The target is phosphoribosyl-ATP pyrophosphohydrolase from Actinomadura soli.

Target sequence: MDDETPPAGMFDEALALVRDFHAAKQLLISDCPAVPESKREVERLAGDIEQEAAEVAEAIRLGDIEKSAREICDLLYITFGAAISLGLPLDRLFARVHESNMTKESVAPVEGVSQKPHKGRRFREPVLADILAPSQRP

Starting nanobody, numbered sequentially along the chain: QVQLQESGGGLVQAGGSLRLSCAGSGRTDIIVSMAWFRQAPGKEREFVSSILLRSGITVYRDSVKGRFTIARDNAANAVYLQMNSLKPEDTAVYYCAARAGGGSTIYWGQGTQVTVSS

In silico complex, binder last:
Amino acid sequence: MDDETPPAGMFDEALALVRDFHAAKQLLISDCPAVPESKREVERLAGDIEQEAAEVAEAIRLGDIEKSAREICDLLYITFGAAISLGLPLDRLFARVHESNMTKESVAPVEGVSQKPHKGRRFREPVLADILAPSQRP
Amino acid sequence: QVQLQESGGGLVQAGGSLRLSCAGSGRTDIIVSMAWFRQAPGKEREFVSSILLRSGITVYRDSVKGRFTIARDNAANAVYLQMNSLKPEDTAVYYCAARAGGGSTIYWGQGTQVTVSS
């Protein structure tokens, strides 16, 4: 019974804001998973992400916490925007990526420095194909 | 599961004001945001404004910013659109929309006509 109630998506408010921003600014919105046919649109999406990721990395290296916070939010905003432009059901996809990440093996810190978990023998790739398959139209 | 009823449309002179209302009924507990869209004859439906029901954050189309104000009344499950300094270009059927959480479901009202005479 409770599983049949539409649960709140983990990004509901953020996706609503960014989708409405795209509508207000006449930016691309897709209702189904698809890559735009326009090469210029593809380059804009990819380039915006590359530029913002570089700005996040630079702010962190400079030790500038205020700029780091701002650039991280900008990166999140732009990546939510990309998901909206590509028609991706991000809540469901993110949950599957989380499940996959939890199958990675932890690595103990070395001299107090965190180590990136690695893909060990029990690692499983995220299963996304069912979520991305063309869905029945309403 | 969610029904929306718009009201407040009508005929107004350019420079005048109107206040649109949208009342929600049914499963309103699942609604994340409410919005106004409009459609003029021969044109595509376009976004006008939205408000998140929980946080109150708003979004406006550039052409209405500063002239229109969206507000919510969560106790009444209602949203309002105060439209000031109306222009003939604002003439359209205005639709209330509600976005449900956990998916892409959008509920639409029947629309209310706004006509701005020059």

All structures and outcomes described here come from computational predictions assessed at the binding interface, not from measurement.

## Trial 1: Ser33 and Leu52

The binder takes two substitutions, Ser33 to Leu in CDR1 and Leu52 to Val in CDR2. Ser33 grazes target Ala16, and Leu52 rests against target Glu13 and Leu17. The variant's predicted grip on the target loosens sharply. It has no reliable placement, so neither change can be singled out, and the starting design remains the parent.

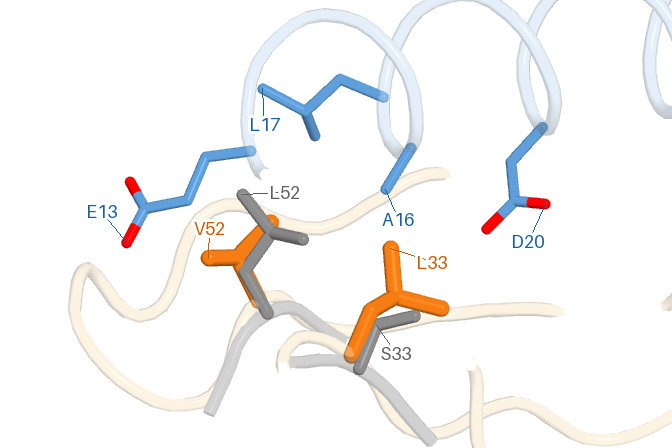
Ser33 to Leu and Leu52 to Val, with old side chains in gray, new ones in orange, and target Glu13, Ala16, Leu17 and Asp20 in blue. Here and below, any dashes link polar atoms that lie close in one sampled model; only those that persist from model to model count as bonds in the text.

## Trial 2: Ser50

Ser50 to Thr alters a CDR2 residue that hydrogen-bonds to target Asp20. Predicted affinity falls far below the parent's. No dependable binding mode emerges. Threonine keeps the hydroxyl, so its extra methyl may crowd the site or misdirect the hydrogen bond.

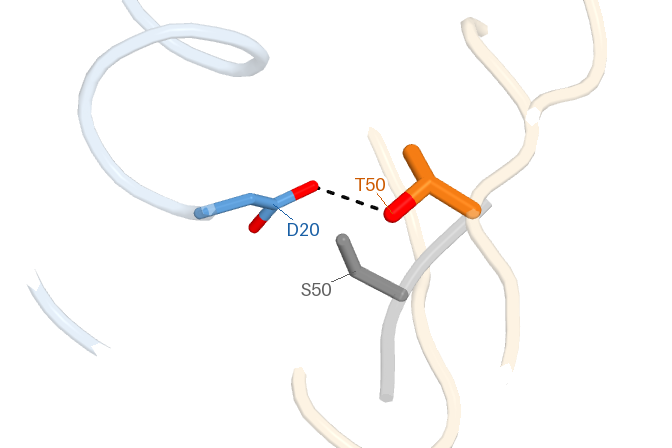
Ser50 to Thr beside target Asp20.

## Trial 3: Val59 and Gly102

Val59 to Ile in CDR2 accompanies Gly102 to Ala in CDR3. Val59 lies against target Asp20, and the Gly102 backbone hydrogen-bonds to target Asp12. The pair greatly weakens modelled binding. The binder's position becomes uncertain. Both substitutions add bulk, and either could disturb a close fit.

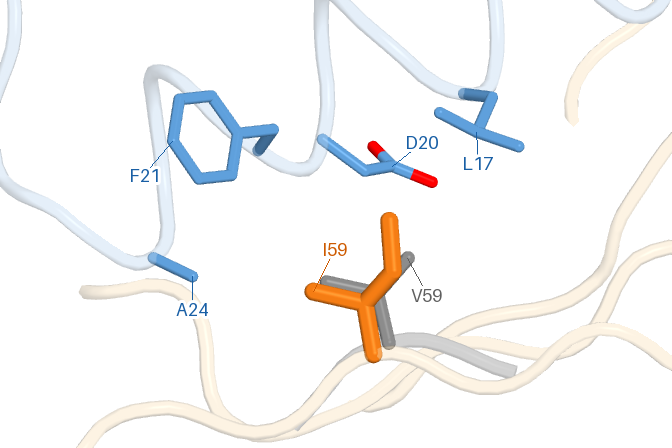
Val59 to Ile among target Leu17, Asp20, Phe21 and Ala24.

## Trial 4: Val32

Val32 to Thr changes a CDR1 residue touching target Asp12 and Glu13. Applied to the parent, it is predicted to be roughly binding-neutral and is not kept. Thr32 holds the same contacts, probably because it shares valine's branched shape, and binder Ile30 now meets target Thr5.

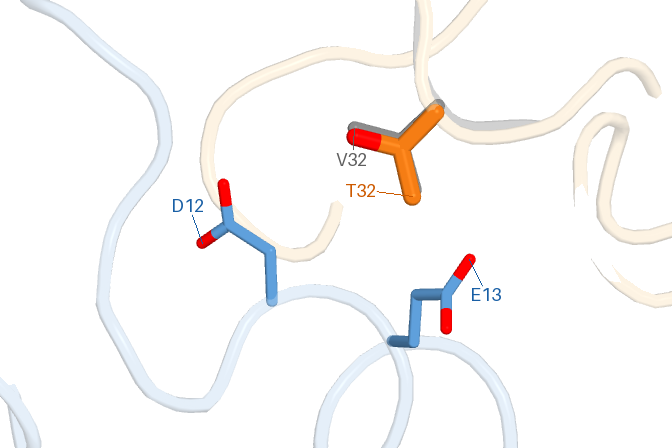
Val32 to Thr beside target Asp12 and Glu13.

## Trial 5: Leu52

Leu52 to Asn puts an amide where the binder contacts target Glu13 and Leu17. Relative to the parent, it weakens the computed association. The complex is not reliably modelled, but a polar group plausibly covers target Leu17 less well than leucine does.

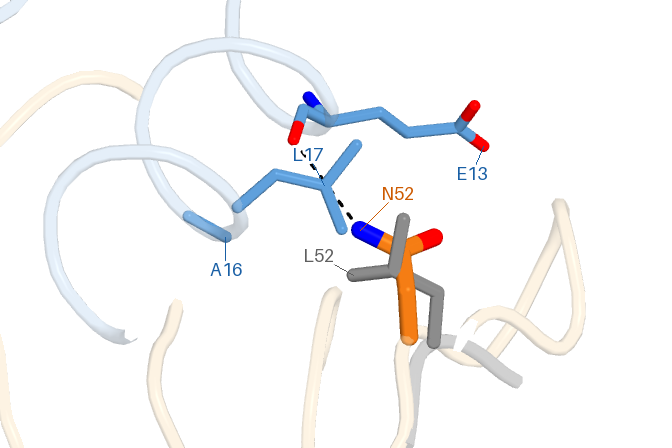
Leu52 to Asn near target Glu13, Ala16 and Leu17.

## Trial 6: Leu52

Leu52 to Lys brings a positive charge to the same contact with target Glu13 and Leu17. The variant's expected grip loosens greatly. No credible placement is found, despite the nearby acidic residues. Together with the asparagine result, this suggests that nonpolar packing matters more here than complementary charge.

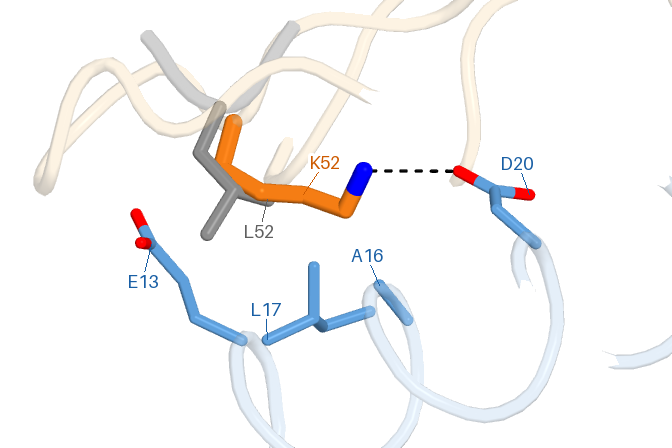
Leu52 to Lys with target Glu13, Ala16, Leu17 and Asp20.

## Trial 7: Arg27

Arg27 to Lys exchanges basic residues at a CDR1 position that only brushes target Thr5. Predicted affinity about matches that of the parent, which is retained. Lys27 makes no persistent target contact, consistent with a peripheral position.

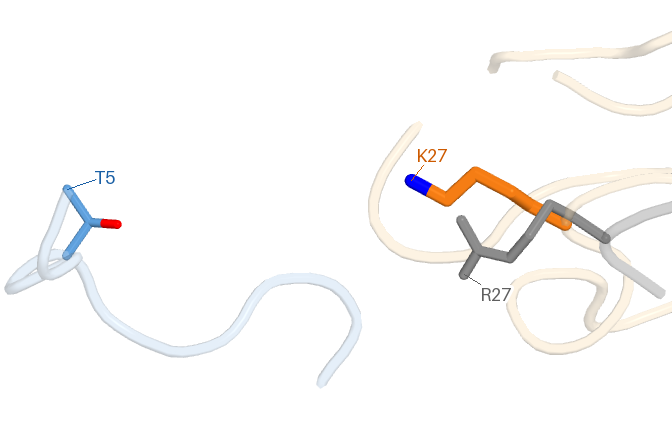
Arg27 to Lys near target Thr5.

## Trial 8: Val32 and Ser33

Val32 to Pro and Ser33 to Leu alter adjacent CDR1 residues, the first touching target Asp12 and Glu13, the second just reaching target Ala16. Their computed effect is to weaken binding severely. The binder cannot be placed with confidence. Leu33 also appears in the large loss of trial 1, which hints at crowding, although proline could independently distort the loop.

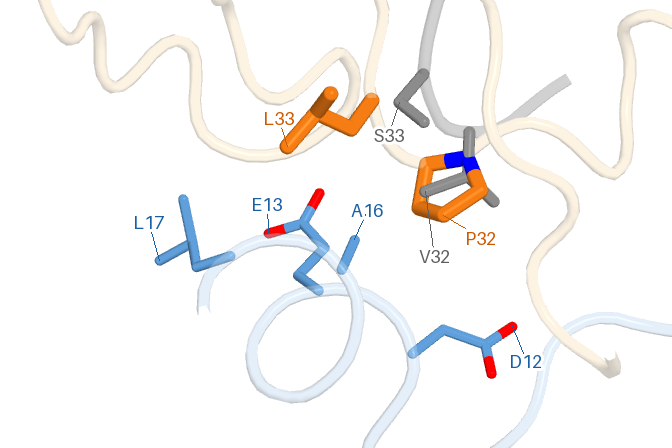
Val32 to Pro and Ser33 to Leu with target Asp12, Glu13, Ala16 and Leu17.

## Trial 9: Val32

Val32 to Ser shrinks the binder side chain lying against target Asp12 and Glu13. Applied to the parent, it is predicted to disfavor binding. Its contacts are uncertain. Since threonine is tolerated, lost bulk is a likelier cause than added polarity.

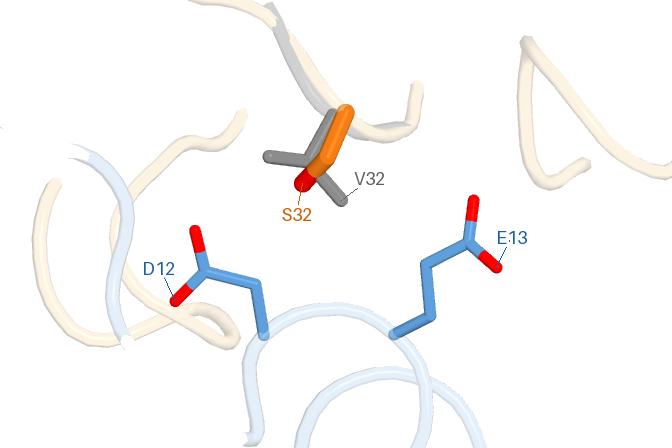
Val32 to Ser beside target Asp12 and Glu13.

## Trial 10: Ser104

Ser104 to Arg lengthens a CDR3 residue that has no lasting target contact. Relative to the parent, still the starting design, it strengthens the predicted association and is carried forward. Arg104 hydrogen-bonds to the backbone of target Asp31 and leans on target Pro89. Binder Ser50 and Arg99 gain packing against target Asp20, as does binder Arg54 against target Glu13. These additions apparently outweigh any repulsion between Arg104 and nearby target Arg19.

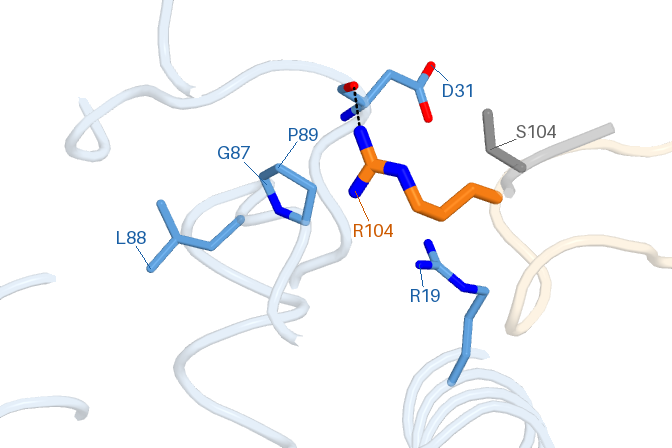
Ser104 to Arg with target Arg19, Asp31 and Pro89.

## Trial 11: Ile30 and Gly102

Ile30 to Thr in CDR1 is combined with Gly102 to Arg in CDR3. Ile30 has no stable contact, while the Gly102 backbone hydrogen-bonds to target Asp12 and Arg19. Computed affinity decreases relative to the parent, and the pair is dropped.

Thr30 touches target Thr5. Arg102 contacts target Gly9 and forms a salt bridge with target Asp91, close to the like charge of target Arg92. Binder Gly103 loses its backbone hydrogen bond to target Arg19, and binder Arg99 its packing against target Asp20. A shifted CDR3 may cost more than the salt bridge returns, though neither substitution is isolated.

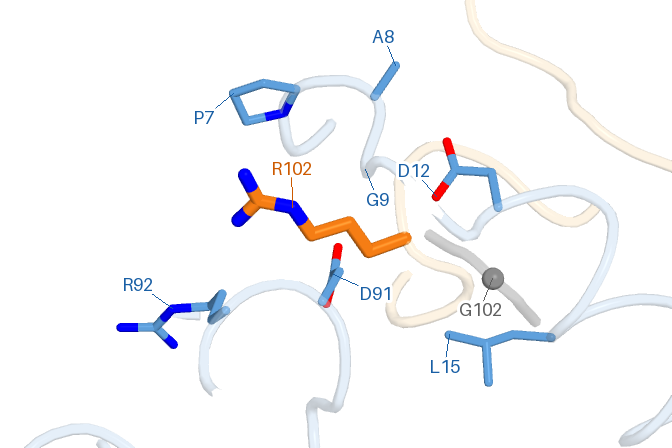
Gly102 to Arg with target Gly9, Asp12, Asp91 and Arg92.

## Trial 12: Ala100 and Gly102

Gly102 to Arg is now paired with Ala100 to Gly, also in CDR3. Ala100 makes no consistent contact, and Gly102 has its backbone bonds to target Asp12 and Arg19. The combination strengthens modelled binding and becomes the parent.

Gly100 has no regular contact either. Arg102 again pairs with target Asp91, but now lies along target Leu15, Pro89 and Pro138, hydrogen-bonding to the Pro138 backbone. Binder Arg54 trades packing for a salt bridge with target Glu13, while binder Ser50 and Arg99 lose packing against target Asp20. Glycine's flexibility may help the arginine settle, but this variant also differs from trial 11 at position 30.

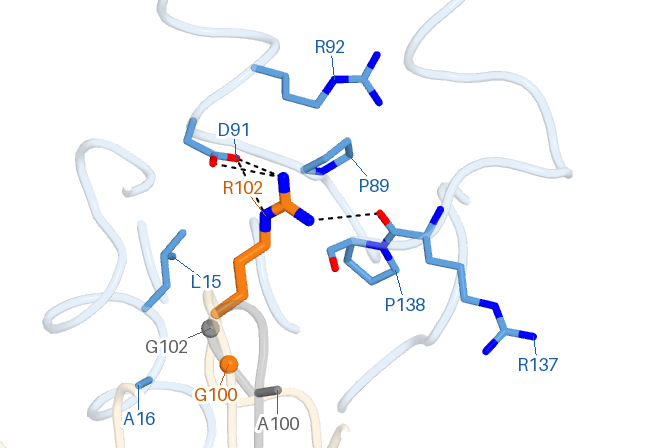
Ala100 to Gly and Gly102 to Arg with target Leu15, Pro89, Asp91 and Pro138.

## Trial 13: Thr105

Thr105 to Ile changes a CDR3 residue without a sustained target contact. Applied to the parent, it favors predicted binding and is kept. Ile105 does not engage the target either. Binder Arg99 gains packing against target Ala16, Arg19 and Asp20, while packing is lost between binder Asp62 and target Lys25 and between binder Arg102 and target Leu15. The effect is probably indirect, perhaps through loop shape.

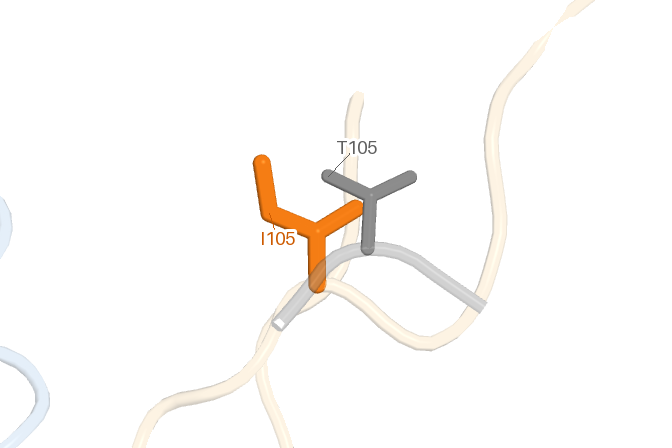
Thr105 to Ile, with no target residue near enough to draw.

## Trial 14: Arg102 and Arg104

Arg102 to Gly and Arg104 to Ser restore two starting residues. In this parent, Arg102 forms a salt bridge with target Asp91, contacts target Pro89, Arg92 and Pro138, and hydrogen-bonds to the backbone of target Arg137. Arg104 lies against target Arg137 and Pro138. The variant's predicted grip loosens sharply.

Gly102 preserves the backbone bonds to target Asp12 and Arg19, Ser104 only skims target Arg19, and binder Ile106 loses contact with target Thr5. The short residues probably cannot reach the target's loops.

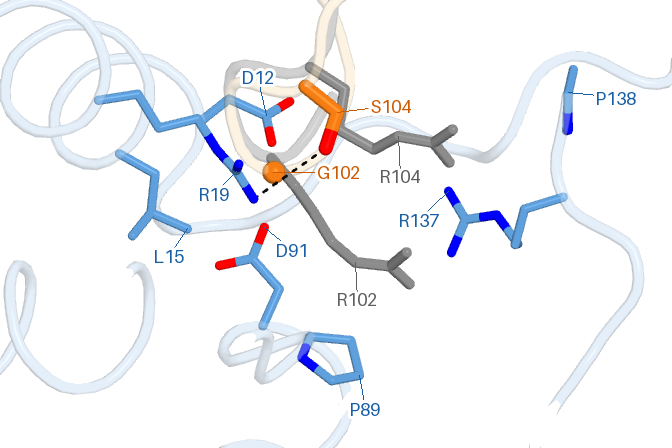
Arg102 to Gly and Arg104 to Ser with target Arg19, Pro89, Asp91, Arg137 and Pro138.

## Trial 15: Arg102

Arg102 to Ser shortens the binder side chain that spans target Pro89, Asp91, Arg92 and the C-terminus. Expected affinity decreases relative to the parent. Ser102 keeps the backbone bonds and hydrogen-bonds to target Asp91. Binder Arg104 gains contacts with target Arg19 and Asp31, and binder Ile106 leaves target Thr5. A hydroxyl seems unable to replace arginine's charge and broad packing.

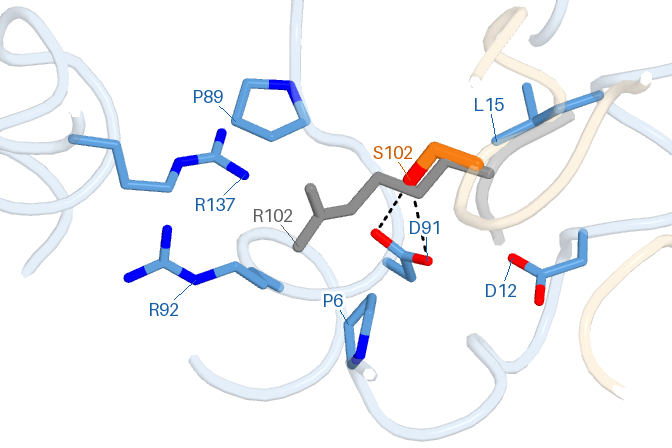
Arg102 to Ser with target Asp12, Pro89, Asp91, Arg92 and Arg137.

## Trial 16: Arg102

Arg102 to Gly alone removes the side chain that meets target Asp91 and the surrounding loops. Its predicted effect is to weaken binding, and the parent stands. Gly102 retains only the backbone bonds, while binder Arg104 and Ile106 change contacts as in trial 15. This supports a contribution from the Arg102 side chain, and the larger loss in trial 14 suggests that Arg104 adds its own.

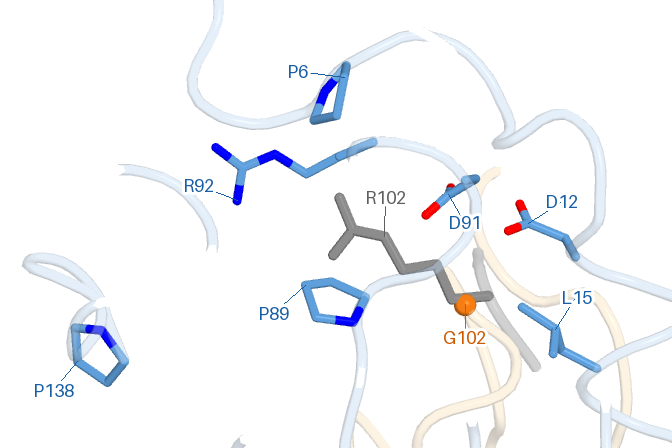
Arg102 to Gly with target Asp12, Pro89, Asp91, Arg92 and Pro138.

## What the predictions favor

The best design comes from trial 13 and carries Ala100 to Gly, Gly102 to Arg, Ser104 to Arg and Thr105 to Ile. It is predicted to bind far better than the starting nanobody, with a confidently modelled interface.

Final sequence: QVQLQESGGGLVQAGGSLRLSCAGSGRTDIIVSMAWFRQAPGKEREFVSSILLRSGITVYRDSVKGRFTIARDNAANAVYLQMNSLKPEDTAVYYCAARGGRGRIIYWGQGTQVTVSS

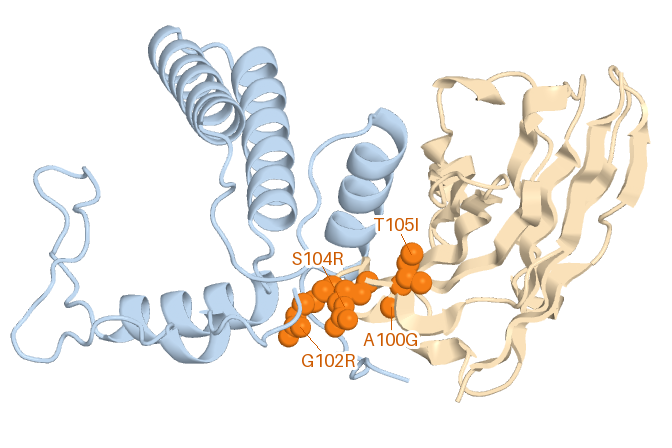
The final complex, with the target in pale blue, the binder in pale orange and side chains that differ from the start as orange spheres.

The predictions favor preserving the binder face that meets the target helix from Glu13 to Lys25. Its nonpolar residues supply packing: Leu52 and Ile57 against target Leu17, and Val59 and framework Phe47 around target Asp20. That aspartate also accepts a hydrogen bond from the small binder Ser50 and a salt bridge from binder Arg99. Binder Arg54 and Asp62 pair with target Glu13 and Lys25, respectively. Of these binder positions, only 50 and 52 are tested singly.

The predicted gains come from CDR3. Long, positive side chains at 102 and 104 extend the interface to target Pro89, Asp91 and the C-terminus, while the backbone at 102 stays bonded to target Asp12 and Arg19. Ile105 appears to help indirectly, and the separate value of Gly100 is unresolved.

The predictions disfavor threonine at binder position 50, polar or charged replacements for Leu52, shrinking Val32 to serine, and shortening Arg102 or Arg104. Leucine at 33 is also suspect, although it is only tested alongside other substitutions.